Q: What chemical problem does this site pose?

A: The target, a DGC domain protein from Methanofollis, offers a helical surface crowded with glutamate and aspartate, with a few hydrophobic side chains among them. Carboxylates are costly to take out of water, so a minibinder has to cover this surface while satisfying their charges.

Q: These are the starting sequences.

Target: MAVETGCSCGCGGEGEGEGKKRIIFPCAGASNVGQLTNIAALELEDEGYGTFACTVKLAAGAAEMKEQCREADEIVVLDGCPNRCAATVAAAQGIEPDQAVVVSELGIETSHNFEISDEEIEIVLGAVWEGQGRGEKRAPHDHAGDCTCGCGRK

Binder: GLYGRNLSPDEEILSPFFRKLMKPLRRELASLPISPALAARIRQELFPSIREISAEFLRRGLVTPEIVSDEVIRRYAAEEKERIAELVRQN

What are the comparisons based on?

A: Every structure and outcome here is computed from a model of the interface, and none is measured. Each variant mutates the template, meaning the best binder so far, and is compared with it.

Q: Would A39L/R51L help or hurt the predicted interaction with the target?

A: Hurt, badly. Both sit in binder helix 2, where A39 only grazes target E130 but R51 forms salt bridges with target D118 and E119. The variant has no reliable bound model. Leaving those carboxylates beside a leucine is the likelier cause, though A39L may contribute.

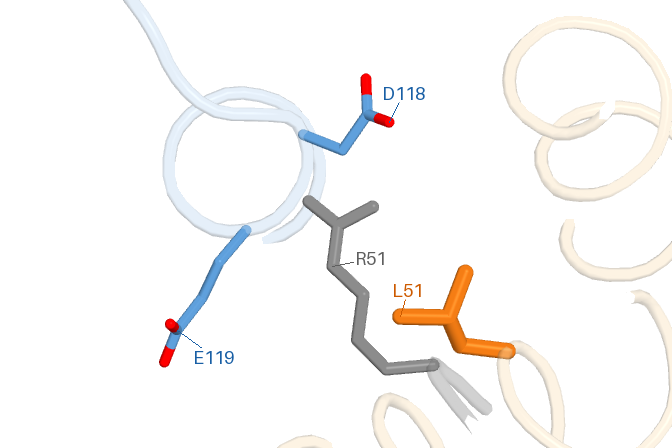
R51L near target D118 and E119, with the old side chain gray, the new one orange and target residues blue. Throughout, dashed lines are the polar contacts of just the one model drawn; the text follows the consensus of the predictions, so the two can differ.

Q: Does R5E/A30E weaken or strengthen the modelled association?

A: Weakens it greatly. Binder loop residue R5 pairs with target D118 and hydrogen-bonds to the I116 backbone, whereas E5 holds nothing steadily. In helix 1, A30 rests against target W129 and E130, and E30 keeps only W129. The binder shifts, plausibly because both new carboxylates face like charges.

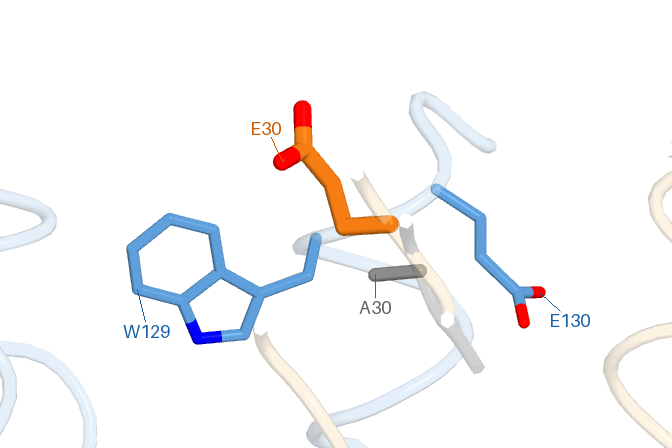
A30E beside target W129 and E130.

Q: Does G4L/R74E reduce the binder's predicted affinity?

A: No, it raises it, and this variant becomes the template. Loop residue G4 hardly reaches target E115, while L4 lies against Q35. The binder's Y3 trades its hydrogen bond to target Q35 for one to E43 and gains contact with L42. Position 74, in helix 3, has no lasting target contact with either residue. Better seating of the loop may explain the gain, but neither mutation is tested alone.

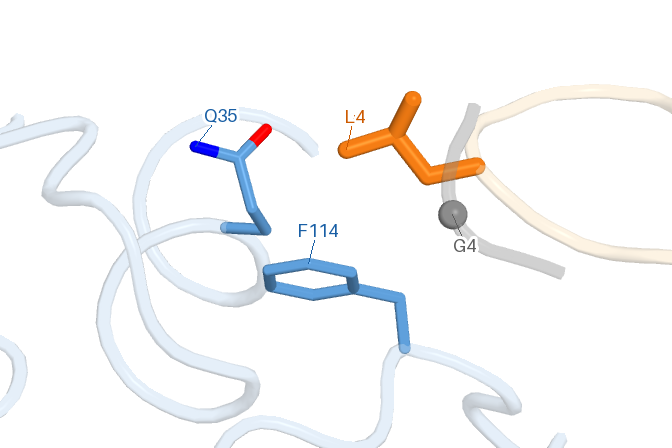
G4L with target Q35 and F114.

Q: Should I expect K23V/R26H/Q44I/R51N to boost binding?

A: No, expect a steep decline, with no dependable placement of the binder. In helix 1, K23 touches target E47, and R26 bridges E47 and E122 while lying along L125, G126 and W129. In helix 2, Q44 skims target I123 and R51 pairs with E119. Stripping so much positive charge from an acidic interface probably explains the loss.

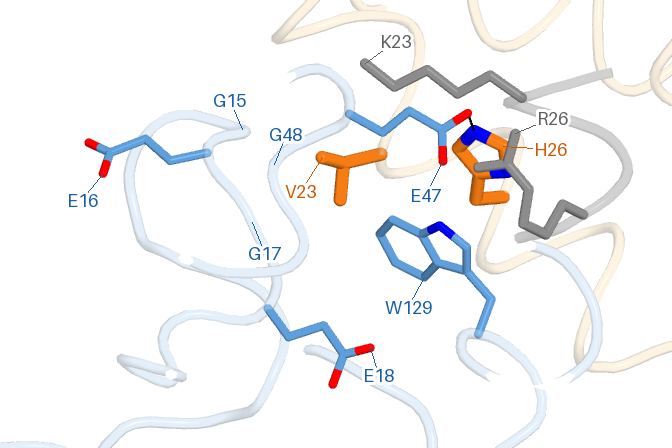
R26H and K23V with nearby target residues, including E47 and W129.

Q: Would Y3H/L4P/R5E/R43Y help or hurt in the model?

A: Hurt, by a wide margin. The mutated binder loop lets go of target Q35, I39, L42, E43, I116 and D118, and the binder moves. In helix 2, Y43 stays against target E122 and G126 and hydrogen-bonds to E122, but lacks the arginine's salt bridge to E130. Either the released loop or the missing charge could be responsible.

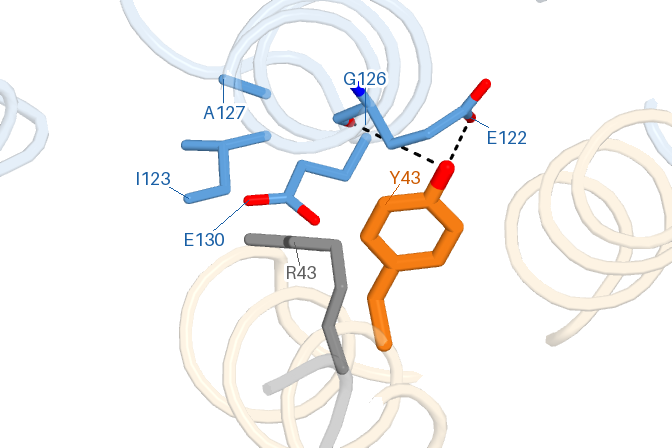
R43Y among target E122, I123, G126, A127 and E130.

Q: Does R26Y/Q44Y weaken or strengthen the predicted association?

A: Weakens it severely, leaving no trustworthy complex. Tyrosine could cover some of the surface that binder R26 does, but cannot replace its salt bridges to target E47 and E122. That suggests position 26 needs charge as well as bulk, although a large ring at the marginal position 44 could also interfere.

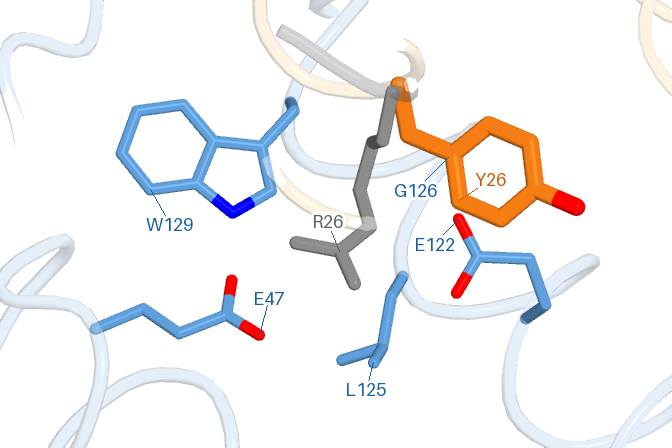
R26Y laid onto the template's pose, with target E47, E122, L125, G126 and W129.

Q: Does K23Y/R51D reduce the computed affinity?

A: Yes, sharply, and the binder's position becomes uncertain. It loses the lysine beside target E47, and an acid replaces the arginine paired with target E119. Leucine, asparagine and aspartate at binder position 51 all appear in much poorer variants, which hints that its positive charge matters, though each comes with other mutations.

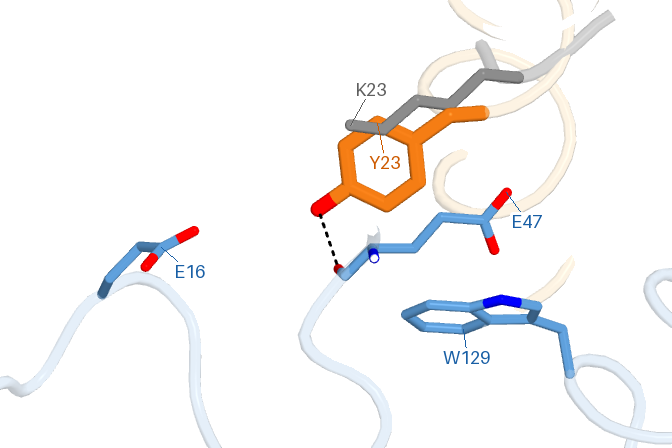
K23Y with target E16, E47 and W129.

Q: Should I expect M22D/A39K to boost binding?

A: No, expect a large drop, with no convincing bound arrangement. M22, in binder helix 1, lies against target E122, so aspartate would bring like charges together. K39 might seem suited to nearby target E130, but any benefit is not enough to rescue the pair.

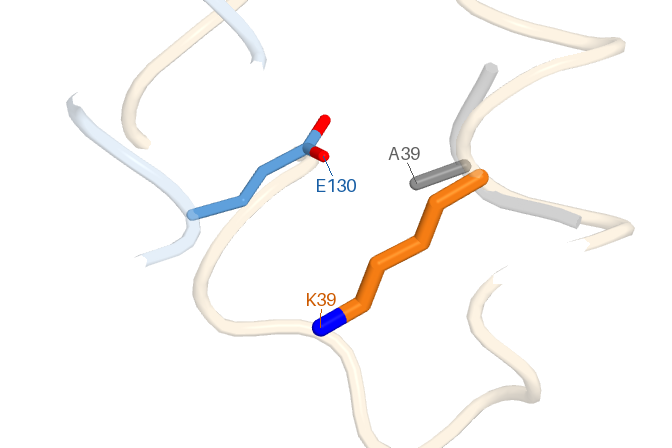
A39K laid onto the template's pose, near target E130.

Q: Would L4W/R27N help or hurt the predicted interaction?

A: Neither, really, so the template stays. Binder position 4 moves from target Q35 to F114. In helix 1, N27 gives up the arginine's contact with target W129 and its hydrogen bond to the E47 backbone. Meanwhile, binder R19 gains contact with target D118 and I121 and a salt bridge to E122. The gains may offset the losses, or R27 may simply be dispensable here.

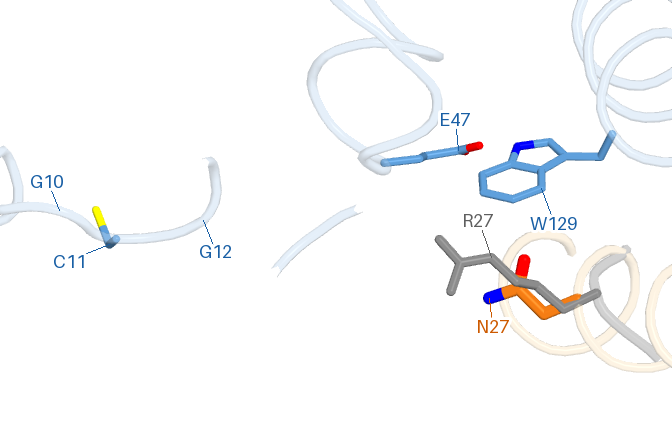
R27N with nearby target residues, including E47 and W129.

Q: Does K23R/P36F weaken or strengthen the modelled association?

A: Strengthens it, and both mutations enter the template. Where binder K23 merely touches target E47, R23 forms salt bridges with D46 and E47, as suits its broad guanidinium group. In helix 2, P36 meets only target Q132, while F36 spreads across E130, G131 and Q132. Either could supply the gain, which comes even though the binder shifts and its Y3 leaves target I39, L42 and E43.

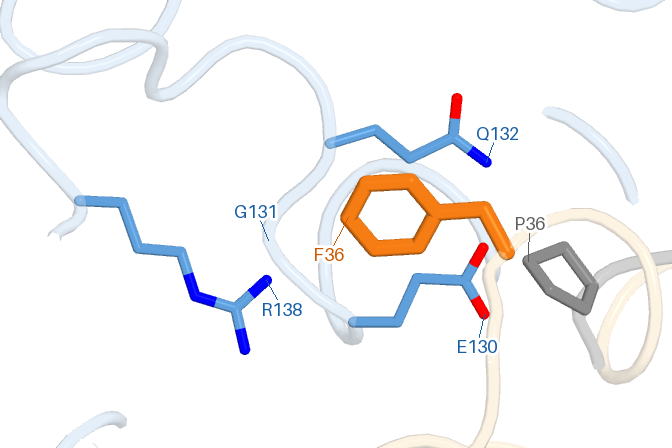
P36F with target E130, G131, Q132 and R138.

Q: Does L2Y/R23Y/R27F/R43T reduce the predicted affinity?

A: Yes, drastically, and no clear binding mode remains. Binder loop residue L2 has no regular partner, but R23 pairs with target D46 and E47, R27 holds the E47 backbone and W129, and R43 pairs with E130. Uncharged replacements cannot form salt bridges, which probably accounts for much of the loss.

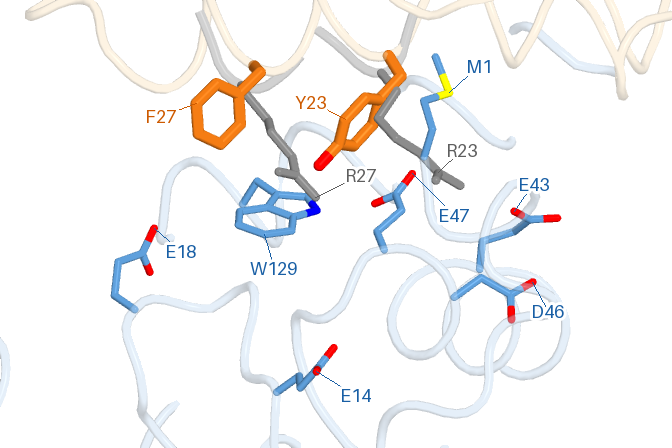
R23Y and R27F with nearby target residues, including E43, D46, E47 and W129.

Q: Should I expect R5V/F47S to boost binding?

A: No, expect a heavy decline, with the binder no longer placed reliably. Valine cannot reproduce the polar links from binder R5 to target I116 and D118. F47, in binder helix 2, covers target E119, E122 and I123, and serine is far too small for that. Both losses could matter.

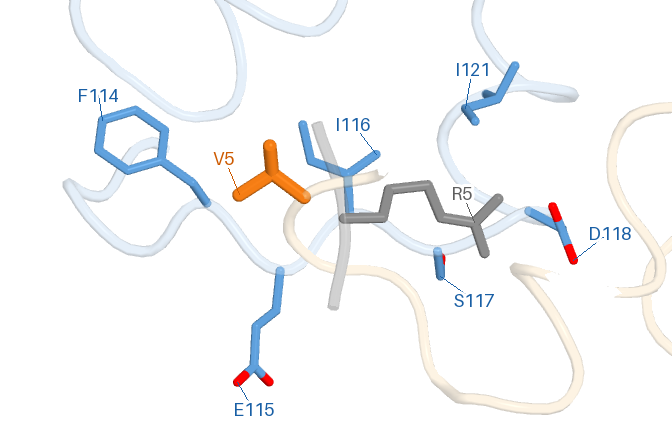
R5V laid onto the template's pose, with target residues including I116 and D118.

Q: Would F18R/M22Q/R27A/R43V help or hurt in the model?

A: Hurt, greatly, and no credible complex emerges. In binder helix 1, F18 lies against target D118 and E119, and M22 against E122. Their replacements are polar, while R27A and R43V remove the side chains that reach target W129 and E130. An arginine at position 18 does not make up for this, suggesting that close packing counts alongside charge.

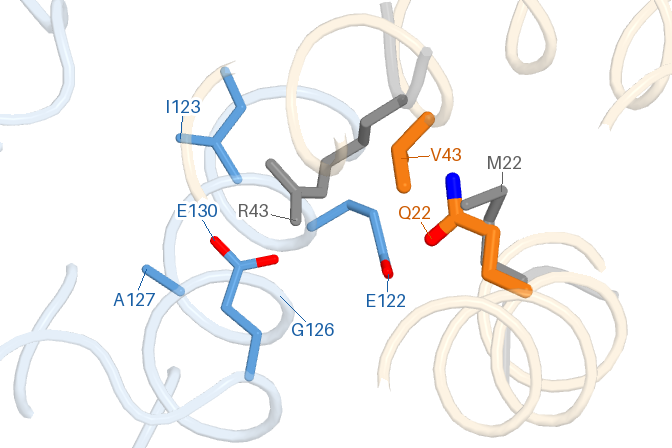
R43V and M22Q laid onto the template's pose, with target E122, I123, G126, A127 and E130.

Q: Does R19K/P33L weaken or strengthen the predicted association?

A: Weakens it markedly, leaving the bound geometry in doubt. R19, in binder helix 1, bridges target E43 and D118. Lysine keeps the charge but may lack the reach to span them. P33 has no persistent target contact, yet replacing it could alter the loop between binder helices 1 and 2, so the cause is unsettled.

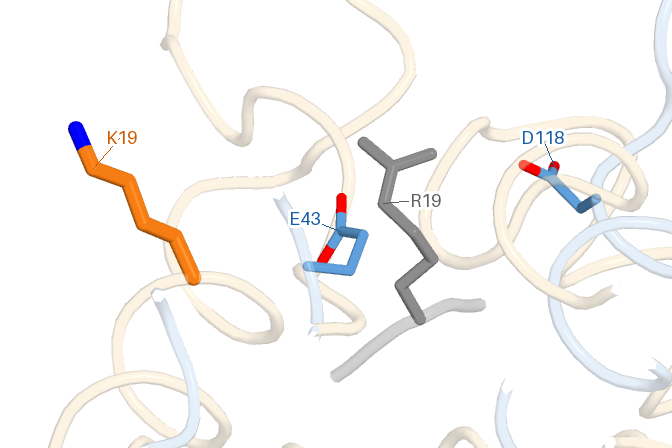
R19K laid onto the template's pose, with target E43 and D118.

Q: Does L2N/L4G/P24I/P65E reduce the computed affinity?

A: No, it raises it, and this variant is the new template. Binder L4 by now only brushes target F114 and I116, and none of the new residues, in the loops or at position 24 in helix 1, holds the target steadily. The binder shifts, its Y3 regains target I39 and E43, and its R51 loses the salt bridge to D118. The benefit seems indirect, perhaps from glycine freeing the loop or from removing a helical proline.

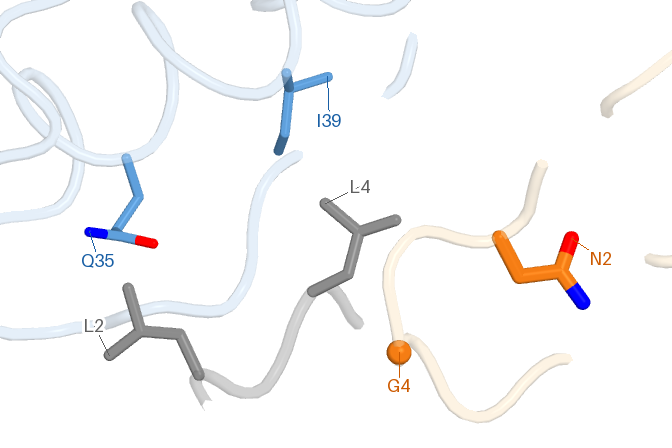
L4G and L2N with target Q35 and I39.

Q: Should I expect N6K/E82R to boost binding?

A: No, expect essentially no change, so neither mutation is kept. Binder positions 6, in the loop, and 82, in helix 3, make no sustained target contact before or after. Binder N2 and Y3 gain hydrogen bonds to target D118 and the I116 backbone, respectively, while Y3 loses E43 and R5 its bond to I116. Positive charge without a partner seems to add little.

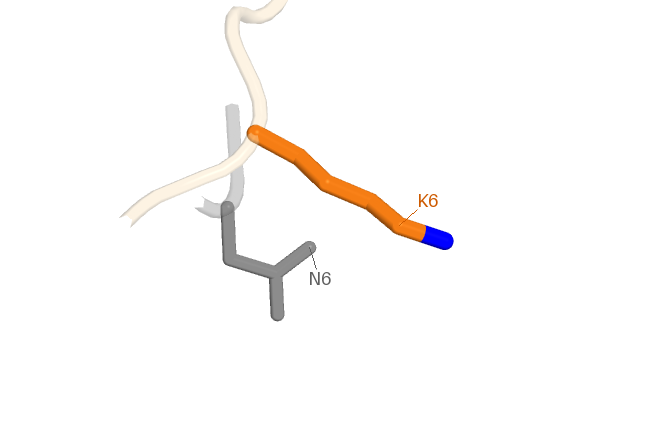
N6K, with no target residue close enough to be drawn.

Q: Would L62E/E82R help or hurt the predicted interaction?

A: Neither, really, and the template stands. Binder loop position 62, like 82, stays out of steady contact. The binder shifts, with R5 meeting target E115 and R51 regaining D118, while Y3 loses E43 and R5 its bond to I116. These exchanges may roughly cancel.

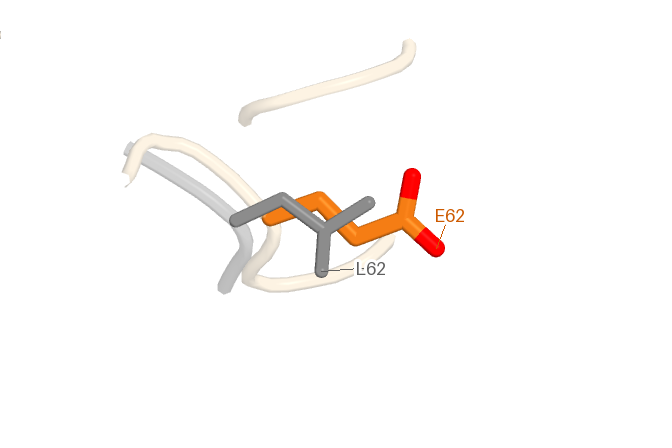
L62E, with no target residue close enough to be drawn.

Q: Which design is best overall?

A: The template carrying L2N/K23R/P24I/P36F/P65E/R74E, with glycine restored at position 4. It is predicted to bind far better than the starting design, and its interface is modelled with confidence.

Its sequence is: GNYGRNLSPDEEILSPFFRKLMRILRRELASLPISFALAARIRQELFPSIREISAEFLRRGLVTEEIVSDEVIERYAAEEKERIAELVRQN

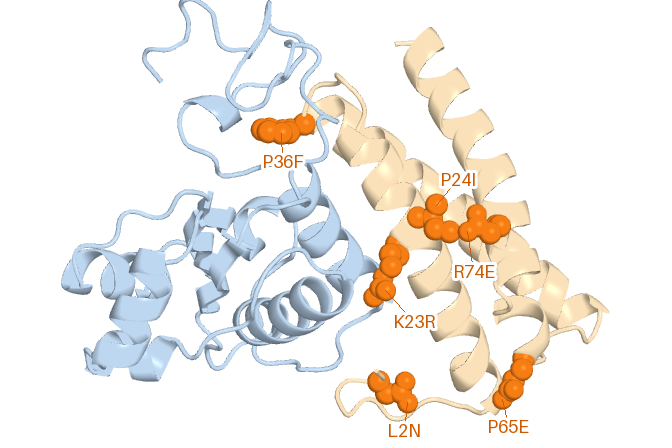
The whole final complex, with the target pale blue, the binder pale orange and side chains that differ from the start as orange spheres.

Q: What does this target want from a binder?

A: The predictions favor arginines placed directly against its carboxylates: binder R5 at target D118, R23 at E43, D46 and E47, R26 at E47 and E122, R43 at E130, and R51 at E119. Binder R19 and S15 also meet target D118, while R27, at E47 and W129, appears more negotiable.

Around these, the models favor aromatic or hydrophobic binder residues: Y3 at target I39, L42 and I121, F18 and M22 at E122, F47 at E119, E122 and I123, F36 over E130 to Q132, and the small A30 against W129.

They disfavor acids at binder positions 5, 22, 30 and 51, uncharged replacements for the main arginines, and a small side chain at 47. Adding positive charge away from the interface brings no clear predicted gain. Because every variant combines mutations, these preferences are inferences rather than isolated effects.